# Residue replacements in a minibinder against a putative pterin-4-alpha-carbinolamine dehydratase

Target, from Carnobacteriaceae: MTDNPKDISKEEIQDKLADLDNWELVEGKKISKSYSFDDFKQALDFTNKVGQVAEDINHHPNIFLTWGKVKITIHTFQTNSLTANDFKLAQKIDQIDSQ

Starting binder, 70 residues: SEEDRFIKVSFEADDEPVDIEFNPAARGLLLEFLKEADKHKDLADTKEGQKELIKKLKAKAAELKARAAQ

Predicted structure:
């Protein structure tokens, strides 16, 4: 039995992943997505948008930013696991370039 | 504690990759770091500039980590 501060079941994780755009489960407790860009300026522009989303909902990812790649990895540090907030952040990140 | 929540920035400099990590959970520090990167983003256009950008971001990350620890 998990002491719930909002841990979610394995079945719920798979359901929420299916609602996301190409996020991968990592180690059973994190979700991650990688992005490729033509140059650092485009990678940074995307990262700025992710940073604003994270600040708006007060839930922050790990961000791997390099010369033309960004990798976003999300989990809830307090529980060392996935929670509903992790999937909310991923959904908002998916919306950044939905046009 | 937010020790497991880092922005990791990896750059390739000549002989070795450089990872810059800091805890972004302190209020506003992620955006401050990204603003510093944006200020100097044109440095990424050359190898010499990339080394300078890494130095600047490494210094900024250290500054922000120190402020977050206060």
């Amino acid at each position: 039995m998990t002491d719930n501060p909002k841990d979610i079941s394995k079945e719920e994780i798979q359901d929420k992943l299916a609602d996301l755009d190409n996020w991968e489960l990592v180690e059973g407790k994190k979700i991650s997505k990688s992005y490729s860009f033509d140059d650092f300026k485009q990678a940074l522009d995307f990262t700025n948008k992710v940073g604003q989303v994270a600040e708006d909902i007060n839930h922050h990812p790990n961000i791997f930013l390099t010369w033309g790649k960004v990798k976003i990895t999300i989990h809830t540090f307090q529980t060392n696991s996935l929670t509903a907030n992790d999937f909310k952040l991923a959904q908002k990140i998916d919306q950044i370039d939905s046009q | 504690s937010e020790e497991d929540r880092f922005i990791k920035v990896s750059f390739e400099a000549d002989d070795e990759p450089v990872d810059i990590e800091f805890n972004p959970a302190a209020r506003g520090l992620l955006l401050e770091f990204l603003k510093e990167a944006d200020k100097h983003k044109d440095l990424a256009d050359t190898k010499e500039g990339q080394k300078e950008l890494i130095k600047k971001l490494k210094a900024k990350a250290a500054e922000l980590k120190a402020r977050a620890a206060q």

The binder's first strand pairs with the target strand at Ile63 and Leu65, while its first helix lies along the target helix that includes Leu44, Thr47, Asn48 and Gly51. Its second helix reaches target Phe40 and Trp67, and a loop near its N-terminus touches target Phe77. All structures and binding changes come from a model's assessment of each interface, not from measurement. Each variant is compared with the parent sequence, the best design up to that point.

## Phe6Asn + Phe11Tyr

This pair is predicted to be deleterious. Binder Phe6 only grazes target Pro61, Asn62 and Ile63, whereas binder Phe11 packs against target Phe40 and Trp67. Neither new residue holds a steady contact, and the pose shifts. The tyrosine hydroxyl may suit this nonpolar patch poorly, although Asn6 could also contribute.

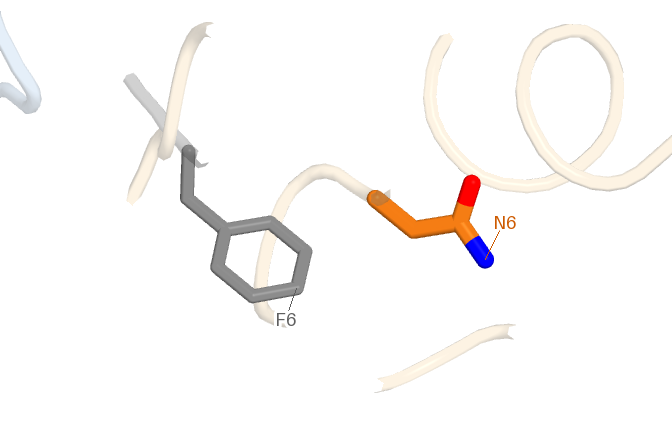
Phe6Asn with the old binder laid onto the new pose, the old side chain gray and the new orange; target residues, blue in close-ups, are too distant to appear here. Only one of the repeated predictions is pictured each time, with dashes for its possible hydrogen bonds; a bond that most other predictions lack is treated as absent in the text.

## Lys8Ile + Leu34Tyr

The variant scores far below the parent sequence. Binder Lys8 forms backbone hydrogen bonds with target Ile63 and Leu65 and rests on Phe64, but Ile8 hardly reaches that strand. Binder Tyr34 keeps leucine's contact with target Thr47 and trades Asn48 for Gly51, which binder Leu31 no longer touches. Lost strand pairing and crowding between the helices are both plausible causes.

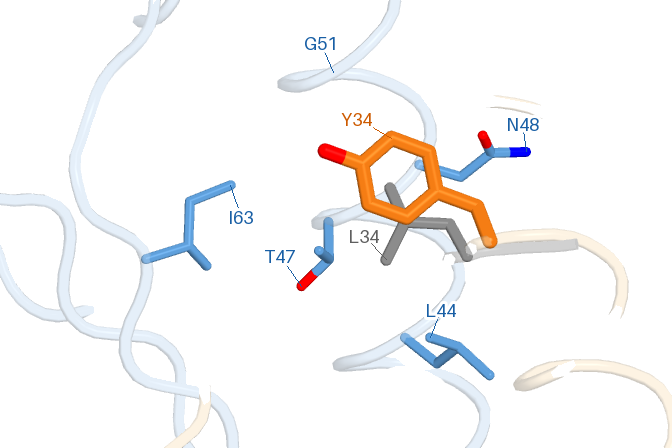
Leu34Tyr beside target Leu44, Thr47, Asn48, Gly51 and Ile63.

## Ala13Ile + Lys65Ala

Together these replacements are predicted to stabilize the complex, and both are carried forward. Binder position 13, in the first strand, goes from no steady contact to a light touch on target Trp67. Position 65, in the second helix, stays clear of the target. Added nonpolar surface may help, but so small a contact change does not fully explain the gain.

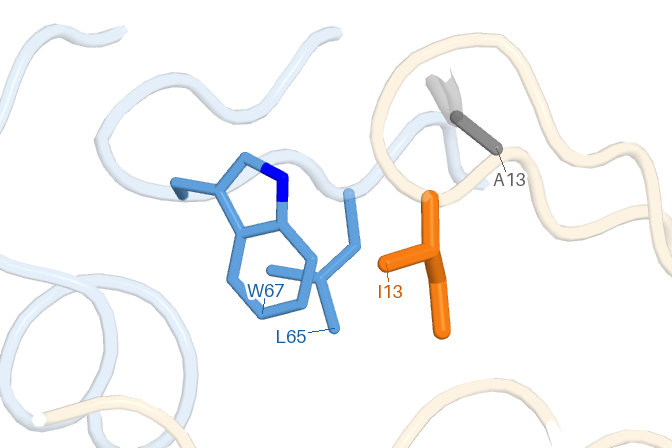
Ala13Ile near target Leu65 and Trp67, with the old binder laid onto the new pose.

## Lys35Arg + Asp38Asn

This variant is a better predicted binder and becomes the parent sequence. In the first helix, binder Asp38 only brushes target Leu44 and Asn48, whereas Asn38 packs against Leu44 and hydrogen bonds to Asn48. Binder Leu34 gives up its packing on that asparagine, and neither Lys35 nor Arg35 makes a steady contact here. A neutral amide may sit more comfortably than a carboxylate near target Asp45, though its effect is not isolated.

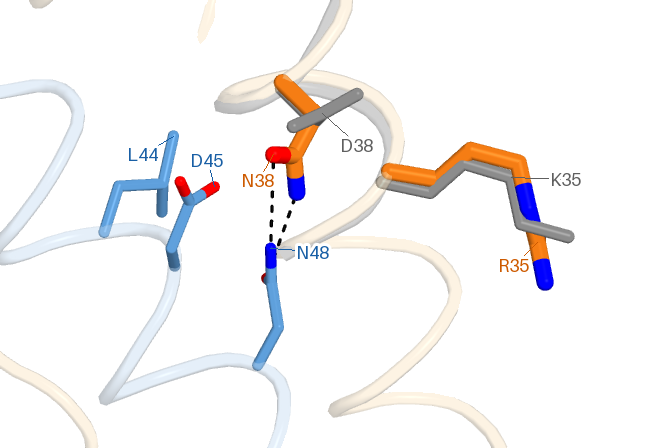
Asp38Asn and Lys35Arg with target Leu44, Asp45 and Asn48.

## Ala44Arg + Leu53Phe

The pair is predicted to be strongly deleterious. Both binder positions, one in each helix, touch target Phe40 before and after replacement. Elsewhere, binder Phe11 loses target Trp67 and binder Asp4 loses target Phe77. The larger side chains may overfill the space around Phe40, and the arginine also brings positive charge toward target Lys41.

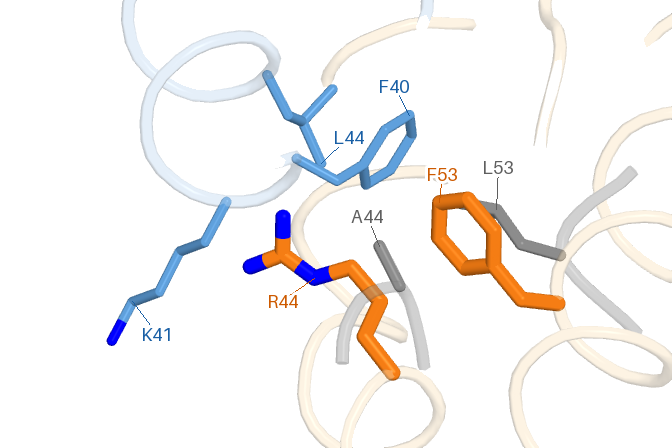
Ala44Arg and Leu53Phe with target Phe40, Lys41 and Leu44, the old binder laid onto the new pose.

## Leu34Met + Asn38Arg

The variant is predicted to bind far more weakly. In the parent sequence, binder Leu34 rests on target Thr47, and binder Asn38 engages target Leu44 and Asn48. The variant cannot be placed on the target with confidence, so its contacts are unknown. Longer, more flexible side chains may fit poorly where the helices meet.

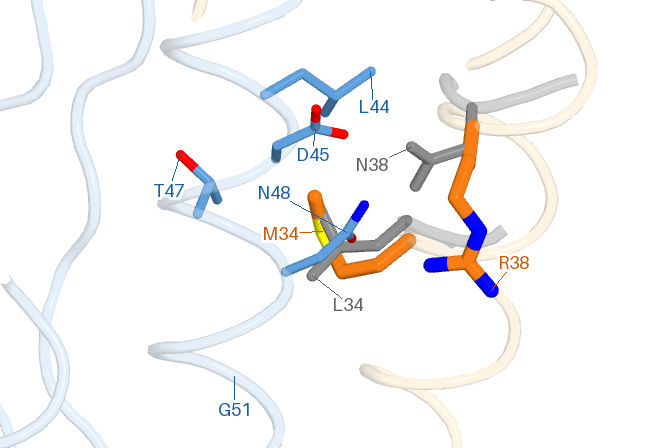
Leu34Met and Asn38Arg with target Leu44, Asp45, Thr47, Asn48 and Gly51.

## Phe11Ile + Asp14Asn

This combination scores above the parent sequence and is retained. Binder Ile11 keeps phenylalanine's contact with target Phe40 but packs on Leu65 in place of Trp67. Loop position 14 has no steady contact in either form. The pose shifts, giving binder Asp4 a salt bridge with target Lys30 and a backbone hydrogen bond to His75, though it also nears the like-charged Glu27. Binder Phe6 leaves target Asn62. Isoleucine, which is nonpolar and favors strands, may suit this position, but Asn14 could share the credit.

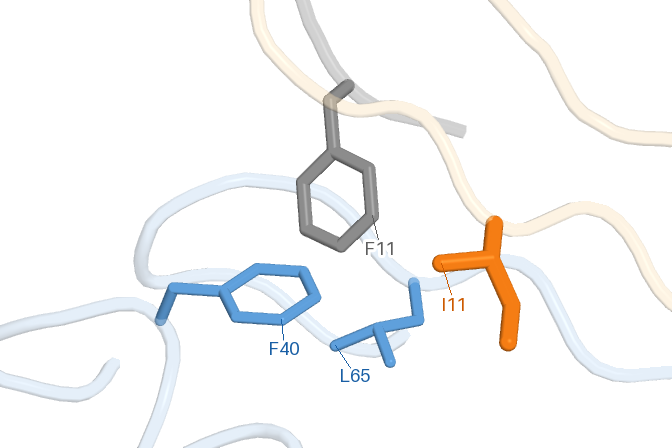
Phe11Ile beside target Phe40 and Leu65.

## Ile11Leu + Arg27Phe

These replacements are predicted to destabilize the complex greatly. Binder Leu11 touches target Phe40 and Leu65, as isoleucine does. In the first helix, binder Arg27 hydrogen bonds to target Asn58 and, through its backbone, to His60. Phe27 loses these bonds and instead lies against target Gly51, Ala54, Glu55 and His60. The added packing may not compensate for the polar contacts, and leucine's different shape could also matter.

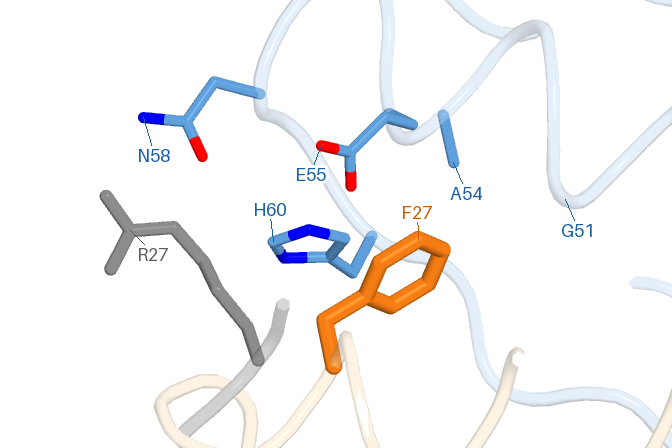
Arg27Phe with target Gly51, Ala54, Glu55, Asn58 and His60.

## Arg5Tyr + Ser10Ala

The result is a poorer predicted binder. Binder Tyr5 rests on target Phe77 just as arginine does, and binder Ala10 preserves the backbone pairing with target Ile63 and Leu65 while adding contact with Phe64. Neither local change explains the decline. Further away, binder Arg27 leaves target His60 and forms a salt bridge with Glu55, possibly an unfavorable exchange.

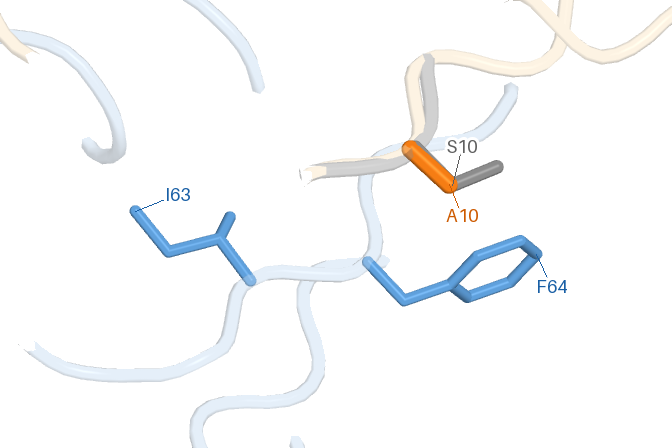
Ser10Ala beside target Ile63 and Phe64.

## Arg27Met + Asp45Glu

The variant scores below the parent sequence. Binder Met27 touches target Asn58 but loses arginine's hydrogen bond to it and all contact with His60. Binder Glu45 maintains aspartate's salt bridge with target Lys41. As with Phe27, a nonpolar side chain appears ill suited to this polar loop, although the longer acid at position 45 may have its own cost.

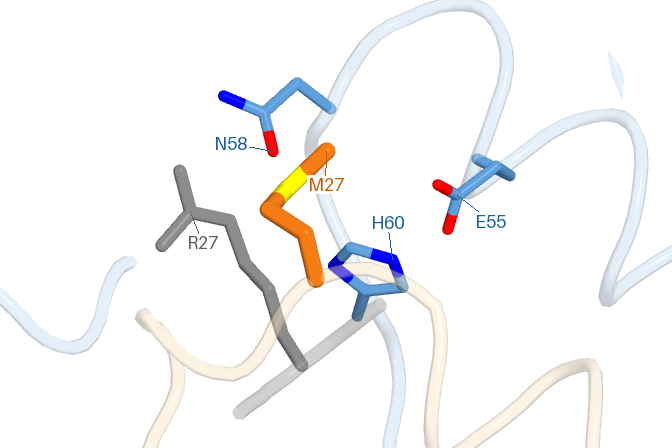
Arg27Met with target Glu55, Asn58 and His60.

## Ile11Val + Asp45Lys

This pair is predicted to bind much more weakly. Binder Val11 still reaches target Phe40 and Leu65, but binder Lys45 replaces the salt bridge to target Lys41 with a close approach of like charges. Repulsion is the most evident explanation. The smaller valine may also fill its site less well, and the hydrogen bond from binder Asp4 to target His75 disappears.

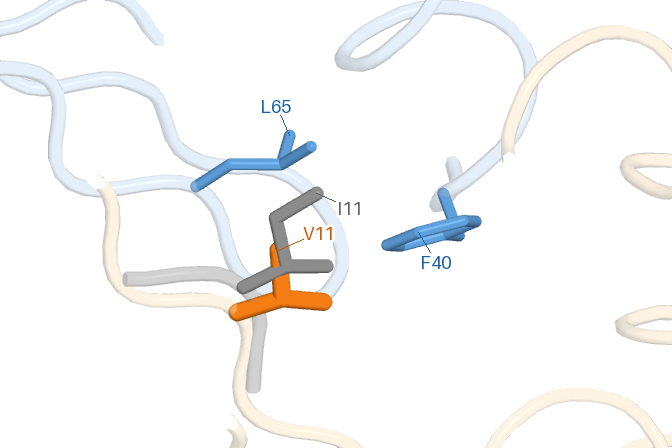
Ile11Val beside target Phe40 and Leu65.

## Lys8Glu + Ile11Phe

The variant falls far below the parent sequence in predicted binding. Binder Glu8 loses lysine's backbone hydrogen bond to target Asn62, but pairs with Leu65 as well as Ile63 and touches Phe64. Binder Phe11 returns from target Leu65 to Trp67, keeping Phe40, while binder Asp4 loses target Lys30 and His75. This resembles the arrangement before Phe11Ile + Asp14Asn, suggesting that position 11 influences how the strand sits. The charge reversal at position 8 may add to the loss.

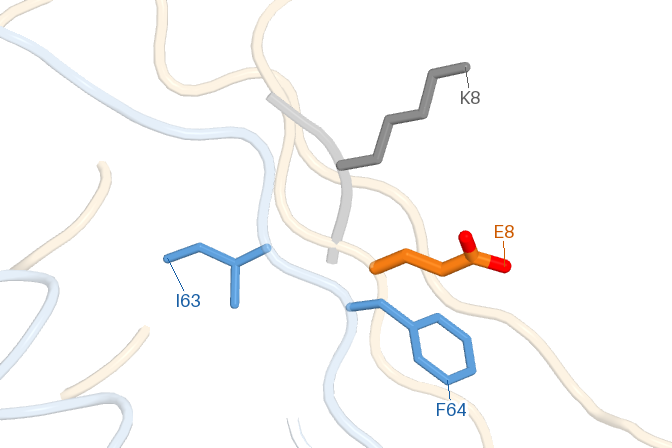
Lys8Glu beside target Ile63 and Phe64, with the old binder laid onto the new pose.

## Lys8Arg + Glu12Gln

These replacements are predicted to be neutral, and the parent sequence is kept. Binder Arg8 preserves the backbone bonds to target Asn62 and Ile63. Binder Gln12 still pairs with target Leu65 and packs on Phe64, but bonds to Thr66 through its backbone instead of its side chain. Conservative changes appear tolerable here, perhaps because the main-chain pairing survives.

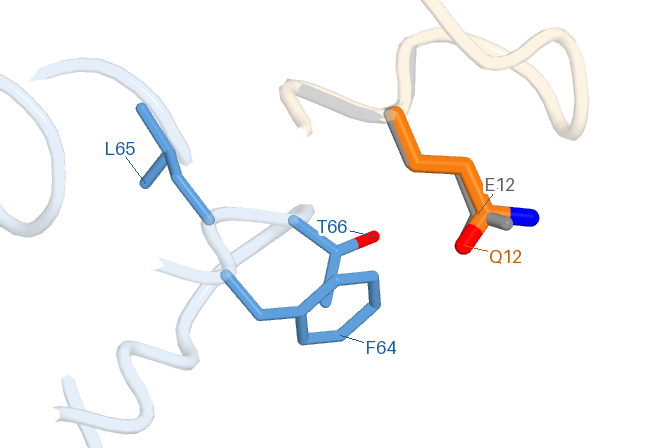
Glu12Gln with target Phe64, Leu65 and Thr66.

## Ile11Met + Asn38Met

The pair is predicted to be highly deleterious. Binder Met11 keeps target Leu65 but loses Phe40, and binder Asp4 again parts from target Lys30 and His75. Binder Asn38, which in the current parent sequence touches only target Asn48, gives way to a methionine that also reaches Leu44 and Asp45. Broader contact brings no net benefit, perhaps because it sets a nonpolar group among polar ones while packing on Phe40 is lost.

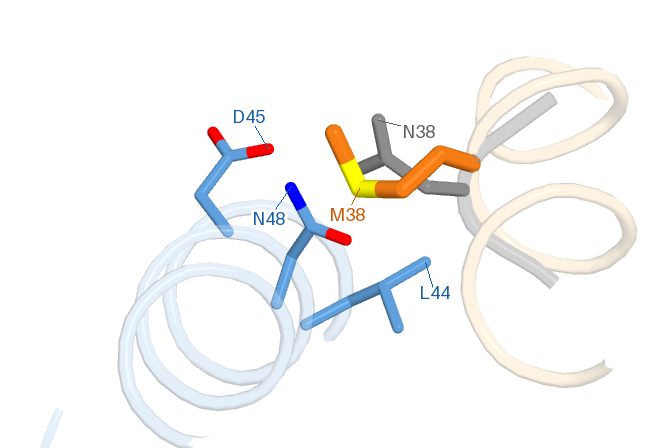
Asn38Met with target Leu44, Asp45 and Asn48.

## Arg5Leu + Leu53Ile

This variant is a far poorer predicted binder. Binder Leu5 maintains the contact with target Phe77, but binder Ile53 no longer reaches target Phe40. Isoleucine branches closer to the backbone than leucine, which may spoil the fit. Binder Arg27 also leaves target His60, as it does in the Tyr5 variant, so removing Arg5 may have an indirect cost.

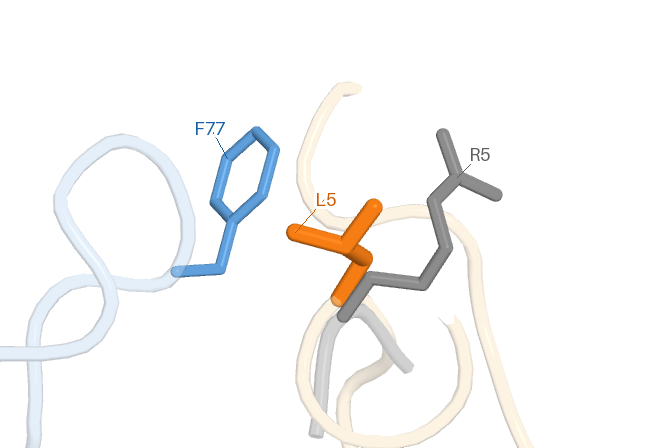
Arg5Leu beside target Phe77.

## Leu34Gln + Asp45Gln

The combination is predicted to destabilize the complex severely. In the parent sequence, binder Leu34 packs on target Thr47 and bonds through its backbone to Asn48, while binder Asp45 pairs with target Lys41. No reliable binding geometry emerges for the variant. Making a packing residue polar and removing a complementary charge could each be responsible.

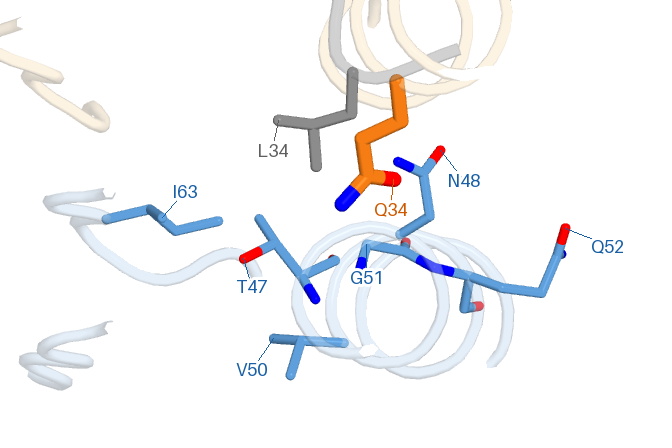
Leu34Gln with target Thr47, Asn48, Val50, Gly51, Gln52 and Ile63, the variant laid onto the earlier design's pose.

## Final design and the preferences of the site

The best design carries Phe11Ile + Ala13Ile + Asp14Asn + Lys35Arg + Asp38Asn + Lys65Ala. It scores far above the starting binder, with a confidently predicted interface in which binder Ile13 packs on target Phe40 and binder Arg35 hydrogen bonds to target Gln52.

Final sequence: SEEDRFIKVSIEINDEPVDIEFNPAARGLLLEFLREANKHKDLADTKEGQKELIKKLKAKAAELAARAAQ

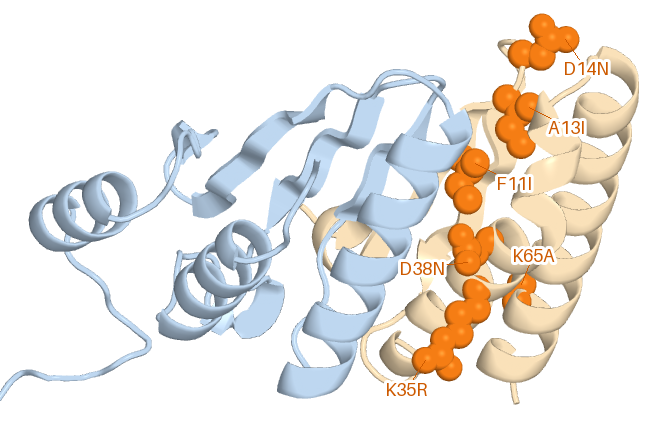
The whole final complex, with the target pale blue, the binder pale orange and side chains that differ from the start as orange spheres.

Because the replacements come in pairs, preferences at single positions remain inferences. The predictions favor a binder strand paired with target Ile63 and Leu65, with lysine or arginine at binder position 8. Around target Phe40 they favor closely fitted aliphatic side chains: binder Ile11, Ile13, Ala44 and Leu53. Along the target helix, they favor binder Leu34 against Thr47 and the small, neutral Asn38 against Asn48.

At the polar margins, the predictions favor binder Arg27 at target Asn58 and His60, and an acid, preferably aspartate, at binder position 45 opposite target Lys41. Binder Asp4 near target Lys30 and Arg5 on target Phe77 also belong to the preferred arrangement. The changes to avoid, by these predictions, are added bulk at binder positions 44 and 53, long side chains at 38, nonpolar residues at 27, positive charge at 45, and departures from Ile11, Leu34 or Leu53, even to chemically similar residues.